Engineer: One phenylalanine on the target lies at the heart of this site, and several side chains of the starting nanobody lean against it. The target is the Immunity protein 50 of a polymorphic toxin system from Actinoplanes, possibly just one domain of it. Here are the two chains, each numbered straight through from its first residue.
Target sequence: MTGWTQALGNPEGILAVYGGEPPELAAVHVHEVTLHRDGPSLTVTVDLPVFPARPPAKWVRERYDVVQIQLRFFGLTDVELRGFGTDPMADIVLSPGDPVRVEIVSPVLTLTASAGFVDVAGISAYQAAGSR
Starting nanobody: QVQLVESGGGLVQAGGSLRLSCAASGFTAPISTAYWYRQAPGKEREWVAAINLLTGITRYADSVKGRFTISRDNAKNTVYLQMNSLKPEDTAVYYCNVQTIDGSGTYTDYWGQGTQVTVSA

Here is the predicted structure of the unmutated complex.
């Protein structure tokens, strides 16, 4: 129950997918970092490092092996971003509070931000290229 | 027939109050979280408030803290936004948004049609 999901406004979905034990946000592939004027807001798209032990039946039928989530932050009070690359692999720390804090750290990318809330805006799965 | 219907908008003078309602019907999956957003003419949609419907925990945008209160009535399947000390910059269409999660772990967002709030000087 503890961990990064304590910072979420809507933790129930990701907890249900992982049976209450979602993976740490360590060594995750960061696909996108998107800033929008509305809010202002930040969306971070990442692959989770571990596939759930009891996945949804559709994911088994489709032979999916990677879970992707979108973390959405609204009400940003600041953003600091340094670096980026084609495949940043990062550790992400979400700190609960008012504001919520996010820290994304990798050798090629650092991002810090404060927000009014963070939620999981999407959970999806796919089959990684070259896996079968 | 899933529906979210906002009501309670209207014209009000600065310093006044309005209470918005978002009535939910036709849902087969439980609603986990409800949100209010707003969009002023020529601006992007802005988050206003959120409530977790299980725990009752609330969050607010800085621009509305102390003036707006989000609440719920689970028996009526309705979420409210009490708006006090209204300012002209609160003029916008206000949207209710809810998320559900099904048994497969899929999140679905539902949006209402919006209700107009106009605050005159």
């Amino acid at each position: 129950m503890t961990g990064w999901t304590q910072a979420l406004g809507n933790p129930e979905g990701i907890l249900a997918v992982y049976g209450g034990e979602p993976p740490e946000l360590a060594a995750v592939h960061v696909h996108e970092v998107t800033l929008h004027r509305d809010g202002p807001s930040l969306t971070v798209t990442v692959d989770l490092p571990v596939f759930p032990a009891r996945p949804p039946a559709k994911w088994v039928r489709e032979r999916y092996d990677v879970v992707q989530i979108q973390l959405r932050f609204f009400g940003l009070t600041d953003v600091e971003l340094r670096g980026f690359g084609t495949d940043p692999m990062a550790d992400i720390v979400l700190s609960p509070g008012d504001p919520v804090r996010v820290e994304i750290v990798s050798p090629v990318l650092t991002l810090t931000a404060s927000a009014g809330f963070v939620d999981v805006a999407g959970i999806s799965a796919y089959q990684a290229a070259g896996s079968r | 027939q899933v529906q979210l219907v906002e009501s309670g908008g209207g014209l009000v003078q600065a310093g006044g109050s309005l209470r918005l309602s978002c009535a939910a019907s036709g849902f087969t999956a439980p609603i986990s979280t409800a949100y209010w957003y707003r969009q002023a003419p020529g601006k992007e949609r802005e988050w206003v408030a959120a409530i977790n419907l299980l725990t009752g925990i609330t969050r607010y945008a800085d621009s509305v803290k102390g003036r707006f209160t989000i609440s719920r009535d689970n028996a009526k399947n309705t979420v409210y936004l009490q708006m006090n000390s209204l300012k002209p910059e609160d003029t916008a269409v206000y949207y209710c948004n809810v998320q559900t999660i099904d048994g497969s772990g899929t999140y679905t967002d539902y949006w209402g049609q919006g209700t107009q709030v106009t605050v005159s000087a």
Which phenylalanine is it, and what surrounds it?

Analyst: It is the target's Phe117, on a strand. In the starting model, the binder's Tyr35, Trp47 and Arg59 all rest against it, and Tyr35 also hydrogen-bonds to the target's Asp119. Phe74 lies nearby, touched by the binder's Tyr37 and Trp47. Around this greasy center are polar and charged contacts: the binder's Asn52 with the target's Gly9 and Glu12, Glu44 with Arg37, and Lys65 with Asp98. In CDR3, Gln99, Ile101 and Tyr107 reach the target's Asn10, Gly13 and Ile123. Structures and outcomes alike are computed: a model's confidence in the interface ranks the designs, and no lab has tested them.

Engineer: Start with CDR2. The first design carries asparagine 52 to leucine. How does it fare?

Analyst: It is predicted to weaken binding, so the starting nanobody stays the current lead. There, Asn52 uses its side chain to hydrogen-bond to the backbone of the target's Gly9 and to Glu12. The model doesn't place Leu52 reliably, so its new contacts can't be read. A likely reason for the loss is that leucine's side chain has no polar group to replace those hydrogen bonds.

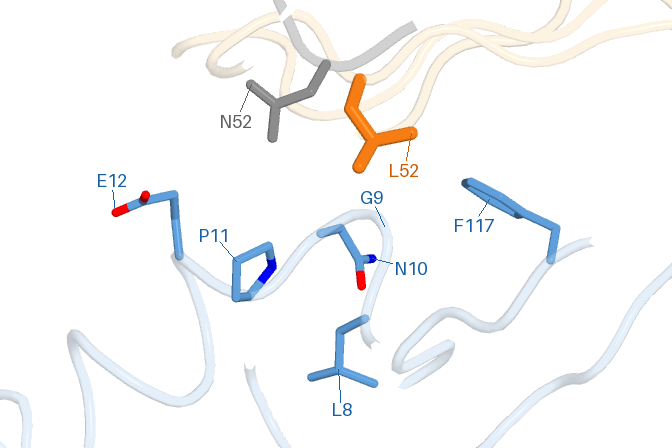
Close-up of asparagine 52 to leucine, with the old side chain in gray, the new one in orange and the target's Leu8, Gly9, Asn10, Pro11, Glu12 and Phe117 in blue. The close-ups each come from a single predicted structure, whose polar contacts are dashed; the discussion ignores those that don't recur across predictions.

Engineer: Next, a CDR3 mutation: aspartate 109 to glutamate. The charge stays the same and the side chain grows slightly. Does that matter?

Analyst: Yes, predicted affinity increases, and this design becomes the current lead. Asp109 has no lasting contact with the target, whereas Glu109 forms a salt bridge with the target's Arg72. The extra length probably lets the same negative charge reach its positive partner.

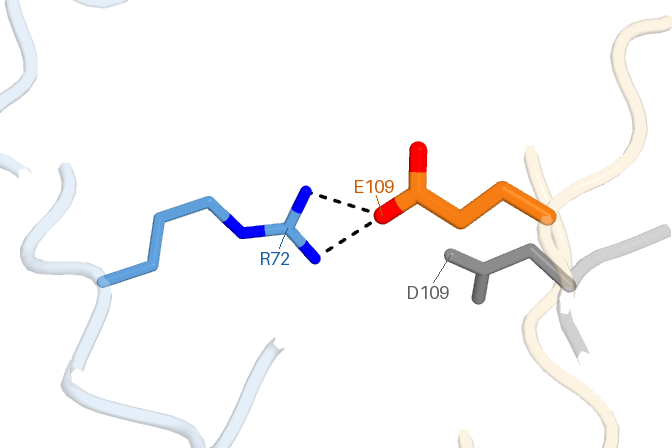
Close-up of aspartate 109 to glutamate, with the target's Arg72.

Engineer: Back in CDR2, the next design has isoleucine 57 to phenylalanine. What happens when an aliphatic side chain becomes aromatic here?

Analyst: The mutation is predicted to stabilize the complex, and it is carried forward in a new current lead. Ile57 makes no steady contact, but Phe57 settles against the target's Gly9 and Phe117. Two neighbors gain as well: the binder's Tyr35 now touches Phe74, and its Arg59 touches Asp98. The larger aromatic surface plausibly suits a site built around a phenylalanine.

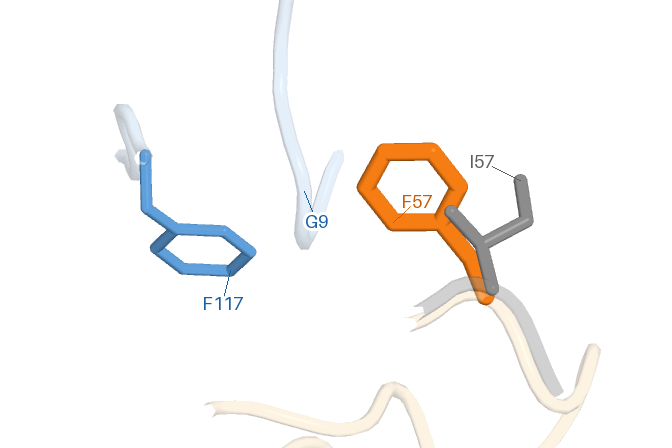
Close-up of isoleucine 57 to phenylalanine, with the target's Gly9 and Phe117.

Engineer: Alanine 50, also in CDR2, already touches Phe117. What does alanine 50 to tyrosine do?

Analyst: It is predicted to weaken binding severely, and the current lead is unchanged. Taken alone, the new residue looks productive: Tyr50 keeps the contact with Phe117, adds one with Gly9 and hydrogen-bonds to that glycine's backbone. Arg59 also gains a hydrogen bond to the backbone of the target's Gly116. But Phe57 loses its contacts with both Gly9 and Phe117. The bulky tyrosine may be taking the space that Phe57 needs.

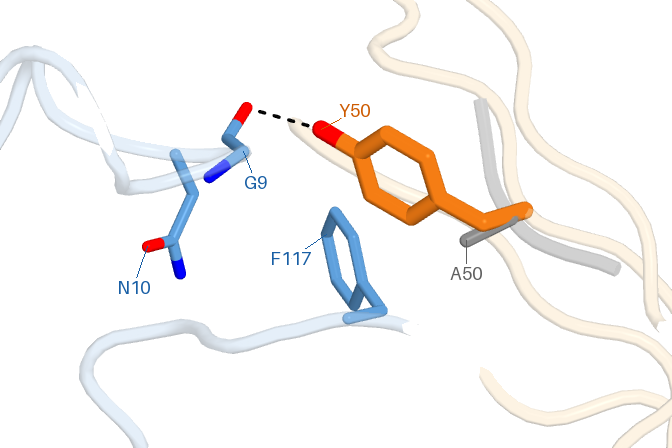
Close-up of alanine 50 to tyrosine, with the target's Gly9, Asn10 and Phe117.

Engineer: Now arginine 59 to glutamate, a charge reversal in CDR2. What is the result?

Analyst: Predicted affinity decreases sharply, and the design is dropped. In the current lead, Arg59 lies against the target's Asp98 and Phe117 and hydrogen-bonds to the backbone of Gly97. Glu59 still touches Phe117, but its negative charge now sits close to that of Asp98. Repulsion between the two is the probable cause. A new contact between the binder's Arg45 and the target's Asp38 doesn't make up for it.

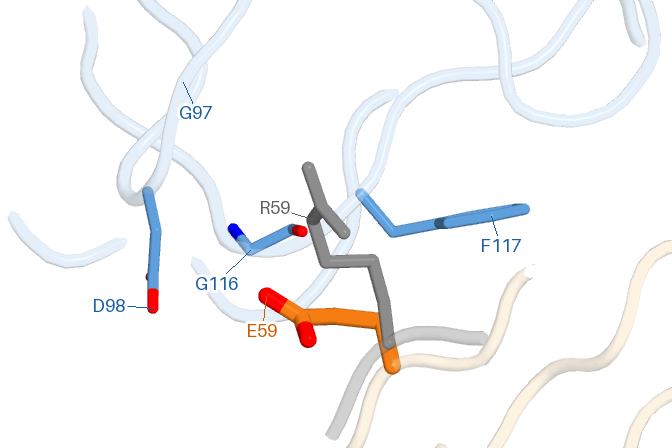
Close-up of arginine 59 to glutamate, with the target's Gly97, Asp98, Gly116 and Phe117.

Engineer: Position 52 again, this time asparagine 52 to glutamate. This side chain is polar, unlike leucine. Is that enough?

Analyst: No, the mutation is expected to hurt badly, and Asn52 stays in the current lead. Once more the model gives no trustworthy placement for the new residue, so the contacts offer only part of an explanation. Asn52 is neutral and bonds to the target's Glu12; a glutamate there would bring a second negative charge toward it, which is probably unfavorable.

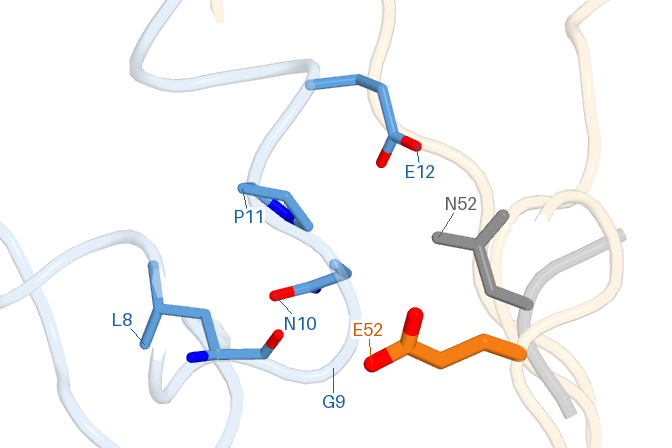
Close-up of asparagine 52 to glutamate, with the target's Leu8, Gly9, Asn10, Pro11 and Glu12.

Engineer: In CDR3, consider glycine 105 to phenylalanine, which puts a large ring where there was no side chain. How does the model judge it?

Analyst: This design is predicted to bind far more strongly, and it becomes the current lead. Gly105 makes only marginal contact with the target's Ile123. Phe105 instead nestles against Ala16, Val17 and Pro56, a patch that no other binder residue is using. Burying a greasy ring against three nonpolar residues is a reasonable explanation for the gain.

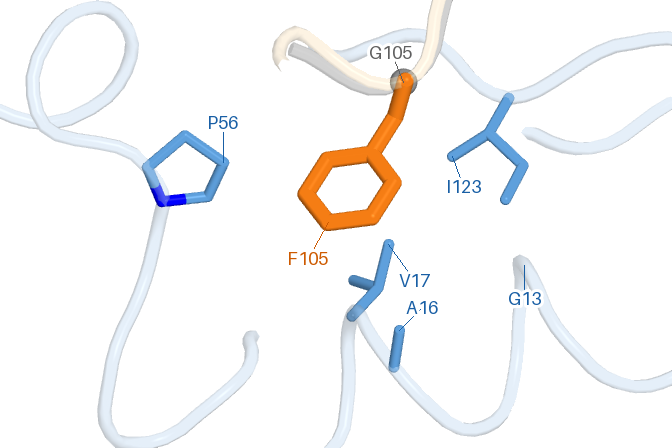
Close-up of glycine 105 to phenylalanine, with the target's Gly13, Ala16, Val17, Pro56 and Ile123.

Engineer: Return to position 59 with arginine 59 to threonine. This removes the positive charge without adding a negative one. What follows?

Analyst: The complex is predicted to be strongly destabilized, so Arg59 stays. It touches Asp98 and Phe117 in the current lead, while Thr59 has no steady contact with the target at all. Phe57 also loses its contact with Gly9. Threonine is short and uncharged, so it probably can't do either of arginine's jobs.

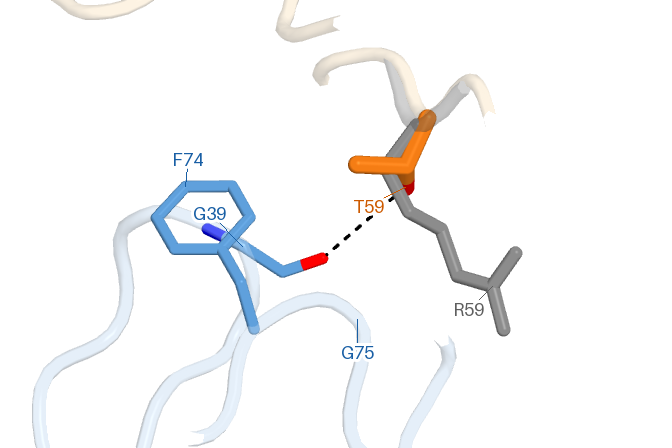
Close-up of arginine 59 to threonine, with the old binder laid onto the new pose and the target's Gly39, Phe74 and Gly75.

Engineer: Next is threonine 106 to arginine, beside Phe105 in CDR3. Does a long, charged side chain find a partner?

Analyst: Predicted affinity hardly moves, and the current lead stands. Neither Thr106 nor Arg106 makes a lasting contact with the target. With nothing gained or lost at the interface, a flat result is unsurprising.

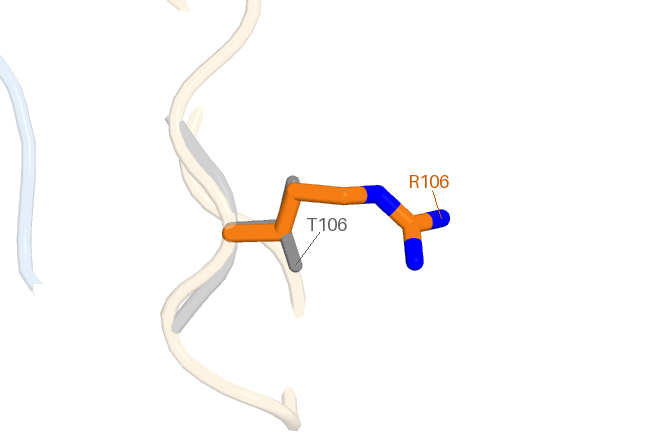
Close-up of threonine 106 to arginine, with no target residue close enough to be drawn.

Engineer: The next design combines three mutations: serine 32 to leucine and tyrosine 35 to phenylalanine in CDR1, and threonine 58 to serine in CDR2. How does the set do?

Analyst: Together they are predicted to strengthen binding, and all three enter the new current lead. Ser32 makes no steady contact, while Leu32 lies against the target's Asn10 and Glu12. Phe35 keeps Tyr35's contacts with Phe74 and Phe117 but gives up the hydrogen bond to Asp119. Position 58 is without steady contact before and after. Leu32 brings the only new contacts, but the mutations were not separated, so none can be given the credit.

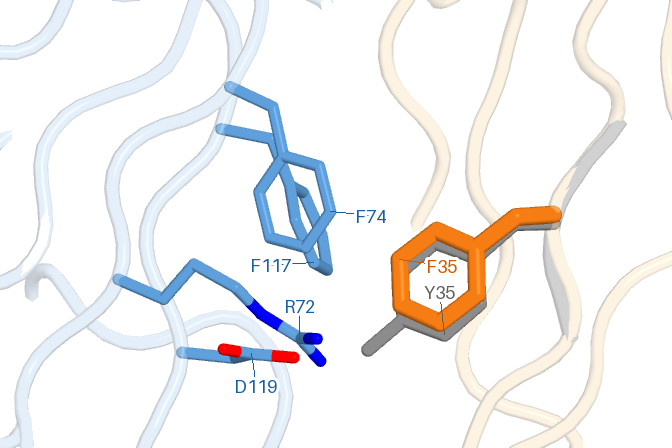
Close-up of tyrosine 35 to phenylalanine, with the target's Arg72, Phe74, Phe117 and Asp119.

Engineer: Another triple: phenylalanine 35 to tyrosine in CDR1, leucine 54 to glycine in CDR2, and glutamate 109 to tyrosine in CDR3. Where does this one land?

Analyst: Level with the current lead in predicted binding, so it is not adopted. Tyr35 regains the hydrogen bond to Asp119 and still touches Phe74 and Phe117. Gly54 loses Leu54's contact with the target's Glu12. Tyr109 replaces the salt bridge to Arg72 with a hydrogen bond and direct contact, and also touches Ala121. Gains and losses may cancel, but the combination can't show what each mutation contributes.

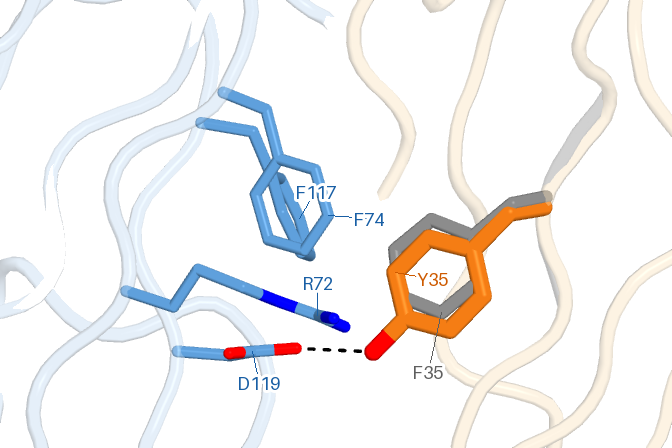
Close-up of phenylalanine 35 to tyrosine, with the target's Arg72, Phe74, Phe117 and Asp119.

Engineer: What about isoleucine 101 to methionine in CDR3, one greasy side chain for another?

Analyst: It is predicted to leave binding about where it was, and the current lead is kept. Ile101 only grazes the target's Gly13, and Met101 makes a fuller contact with it. Glycine has no side chain to press against, so the extra contact may be worth little.

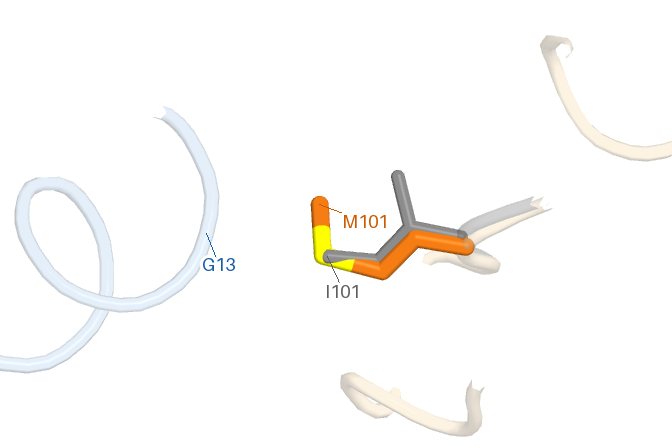
Close-up of isoleucine 101 to methionine, with the target's Gly13.

Engineer: Position 50 once more, with alanine 50 to valine. That is a much smaller step than tyrosine. Is it tolerated?

Analyst: Not well: the mutation is predicted to weaken binding, and Ala50 remains. Val50 still touches Phe117, but contacts around it disappear. The binder's Thr33 loses Phe117, Trp47 loses Gly39 and Arg59 loses Gly116. Even modest extra bulk seems to disturb the neighbors, in line with the tyrosine result.

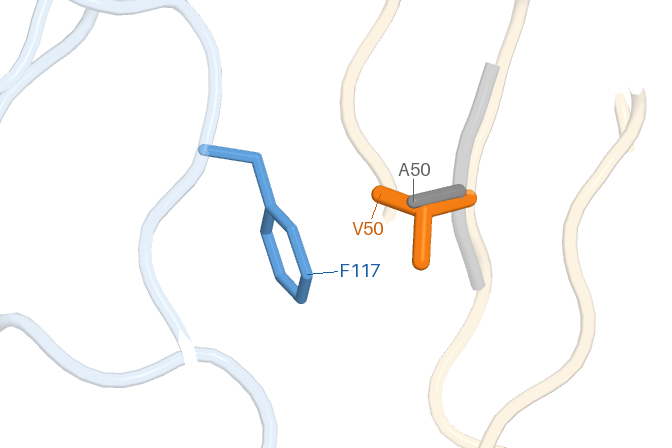
Close-up of alanine 50 to valine, with the target's Phe117.

Engineer: Now phenylalanine 57 to tyrosine, which keeps the ring and adds a hydroxyl. Any effect?

Analyst: Essentially none is predicted, and the current lead keeps Phe57. Both side chains rest against the target's Gly9 and Phe117. The hydroxyl brings no new contact, so the shared aromatic ring probably does the work.

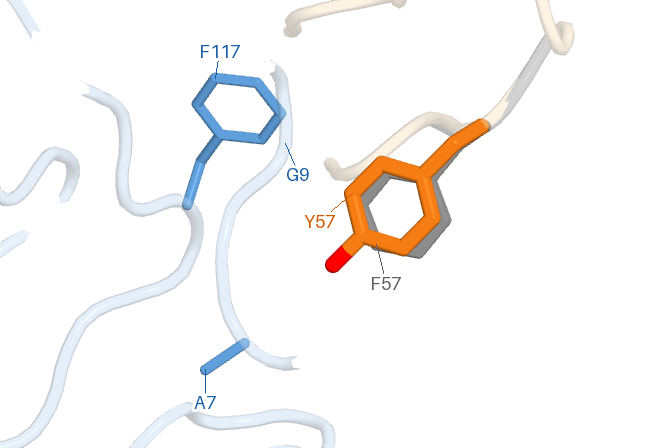
Close-up of phenylalanine 57 to tyrosine, with the target's Ala7, Gly9 and Phe117.

Engineer: Arginine 59 to phenylalanine puts another aromatic near Phe117. Does that compensate for the lost charge?

Analyst: It doesn't appear to; the mutation is expected to hurt, and Arg59 is retained. In the current lead, Arg59 forms a salt bridge with Asp98 and also touches Gly116 and Phe117. Phe59 reaches Gly9 and Phe117, but the salt bridge is gone, and Phe57 loses its own contacts with those same two residues. The binder's Asp62 also ends up near Asp98, negative beside negative. Losing the positive charge is the likeliest problem.

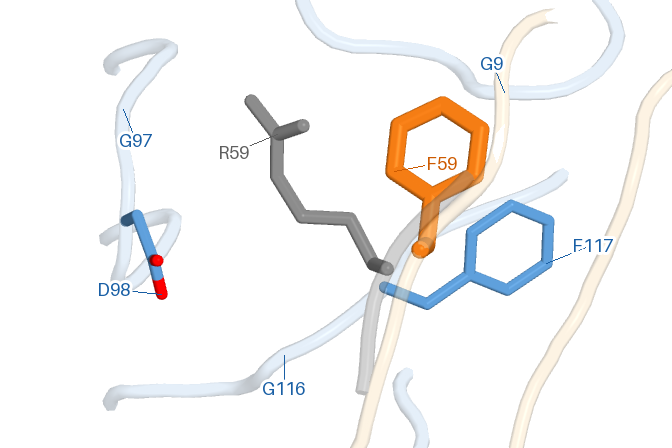
Close-up of arginine 59 to phenylalanine, with the target's Gly9, Gly97, Asp98, Gly116 and Phe117.

Engineer: And phenylalanine 105 to tyrosine, in CDR3?

Analyst: Predicted affinity stays about the same, so Phe105 is kept. Tyr105 touches the same Ala16, Val17 and Pro56. As at position 57, the ring seems to matter more than the hydroxyl.

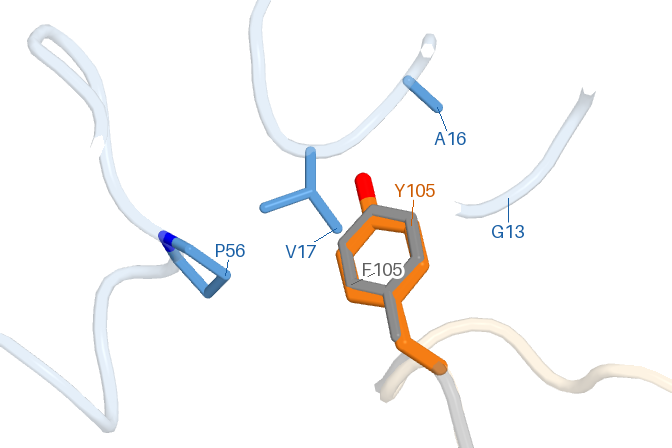
Close-up of phenylalanine 105 to tyrosine, with the target's Gly13, Ala16, Val17 and Pro56.

Engineer: Which design finishes as the overall best?

Analyst: The one that gained leucine 32, phenylalanine 35 and serine 58 together, on top of glutamate 109, phenylalanine 57 and phenylalanine 105. It is predicted to bind far more strongly than the starting nanobody, and the model is confident in its interface.
Final design: QVQLVESGGGLVQAGGSLRLSCAASGFTAPILTAFWYRQAPGKEREWVAAINLLTGFSRYADSVKGRFTISRDNAKNTVYLQMNSLKPEDTAVYYCNVQTIDGSFTYTEYWGQGTQVTVSA

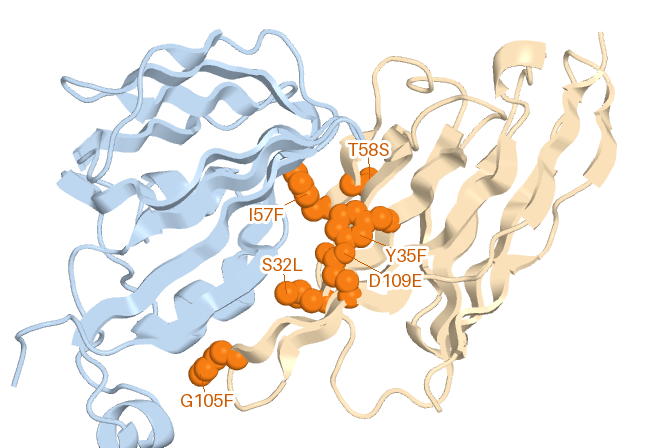
The whole final complex, with the target in pale blue, the binder in pale orange and the side chains that differ from the start as orange spheres.

Engineer: What, then, does this target want from a binder?

Analyst: The predictions favor aromatic rings around the target's Phe117 and Phe74. At position 57, phenylalanine and tyrosine do equally well. Position 35 keeps the same ring contacts with either residue, though it was only changed alongside others, so the value of its hydrogen bond to Asp119 stays open. Position 50 should stay small, since both valine and tyrosine cost predicted affinity.

Position 59 calls for arginine, which pairs with Asp98 while touching Phe117. Glutamate, threonine and phenylalanine all do worse, so avoid losing that positive charge, and above all reversing it. Position 52 favors asparagine, which bonds to Gly9 and Glu12; greasy leucine and negative glutamate both hurt.

In CDR3, position 105 wants a large aromatic for the patch formed by Ala16, Val17 and Pro56. Position 109 benefits from a side chain long enough to reach Arg72. Glutamate does this, and tyrosine may too, though it was seen only in a combination. Leucine 32 is promising but unproven on its own. Positions 101 and 106 look tolerant of the one change tried at each, so they offer little leverage so far.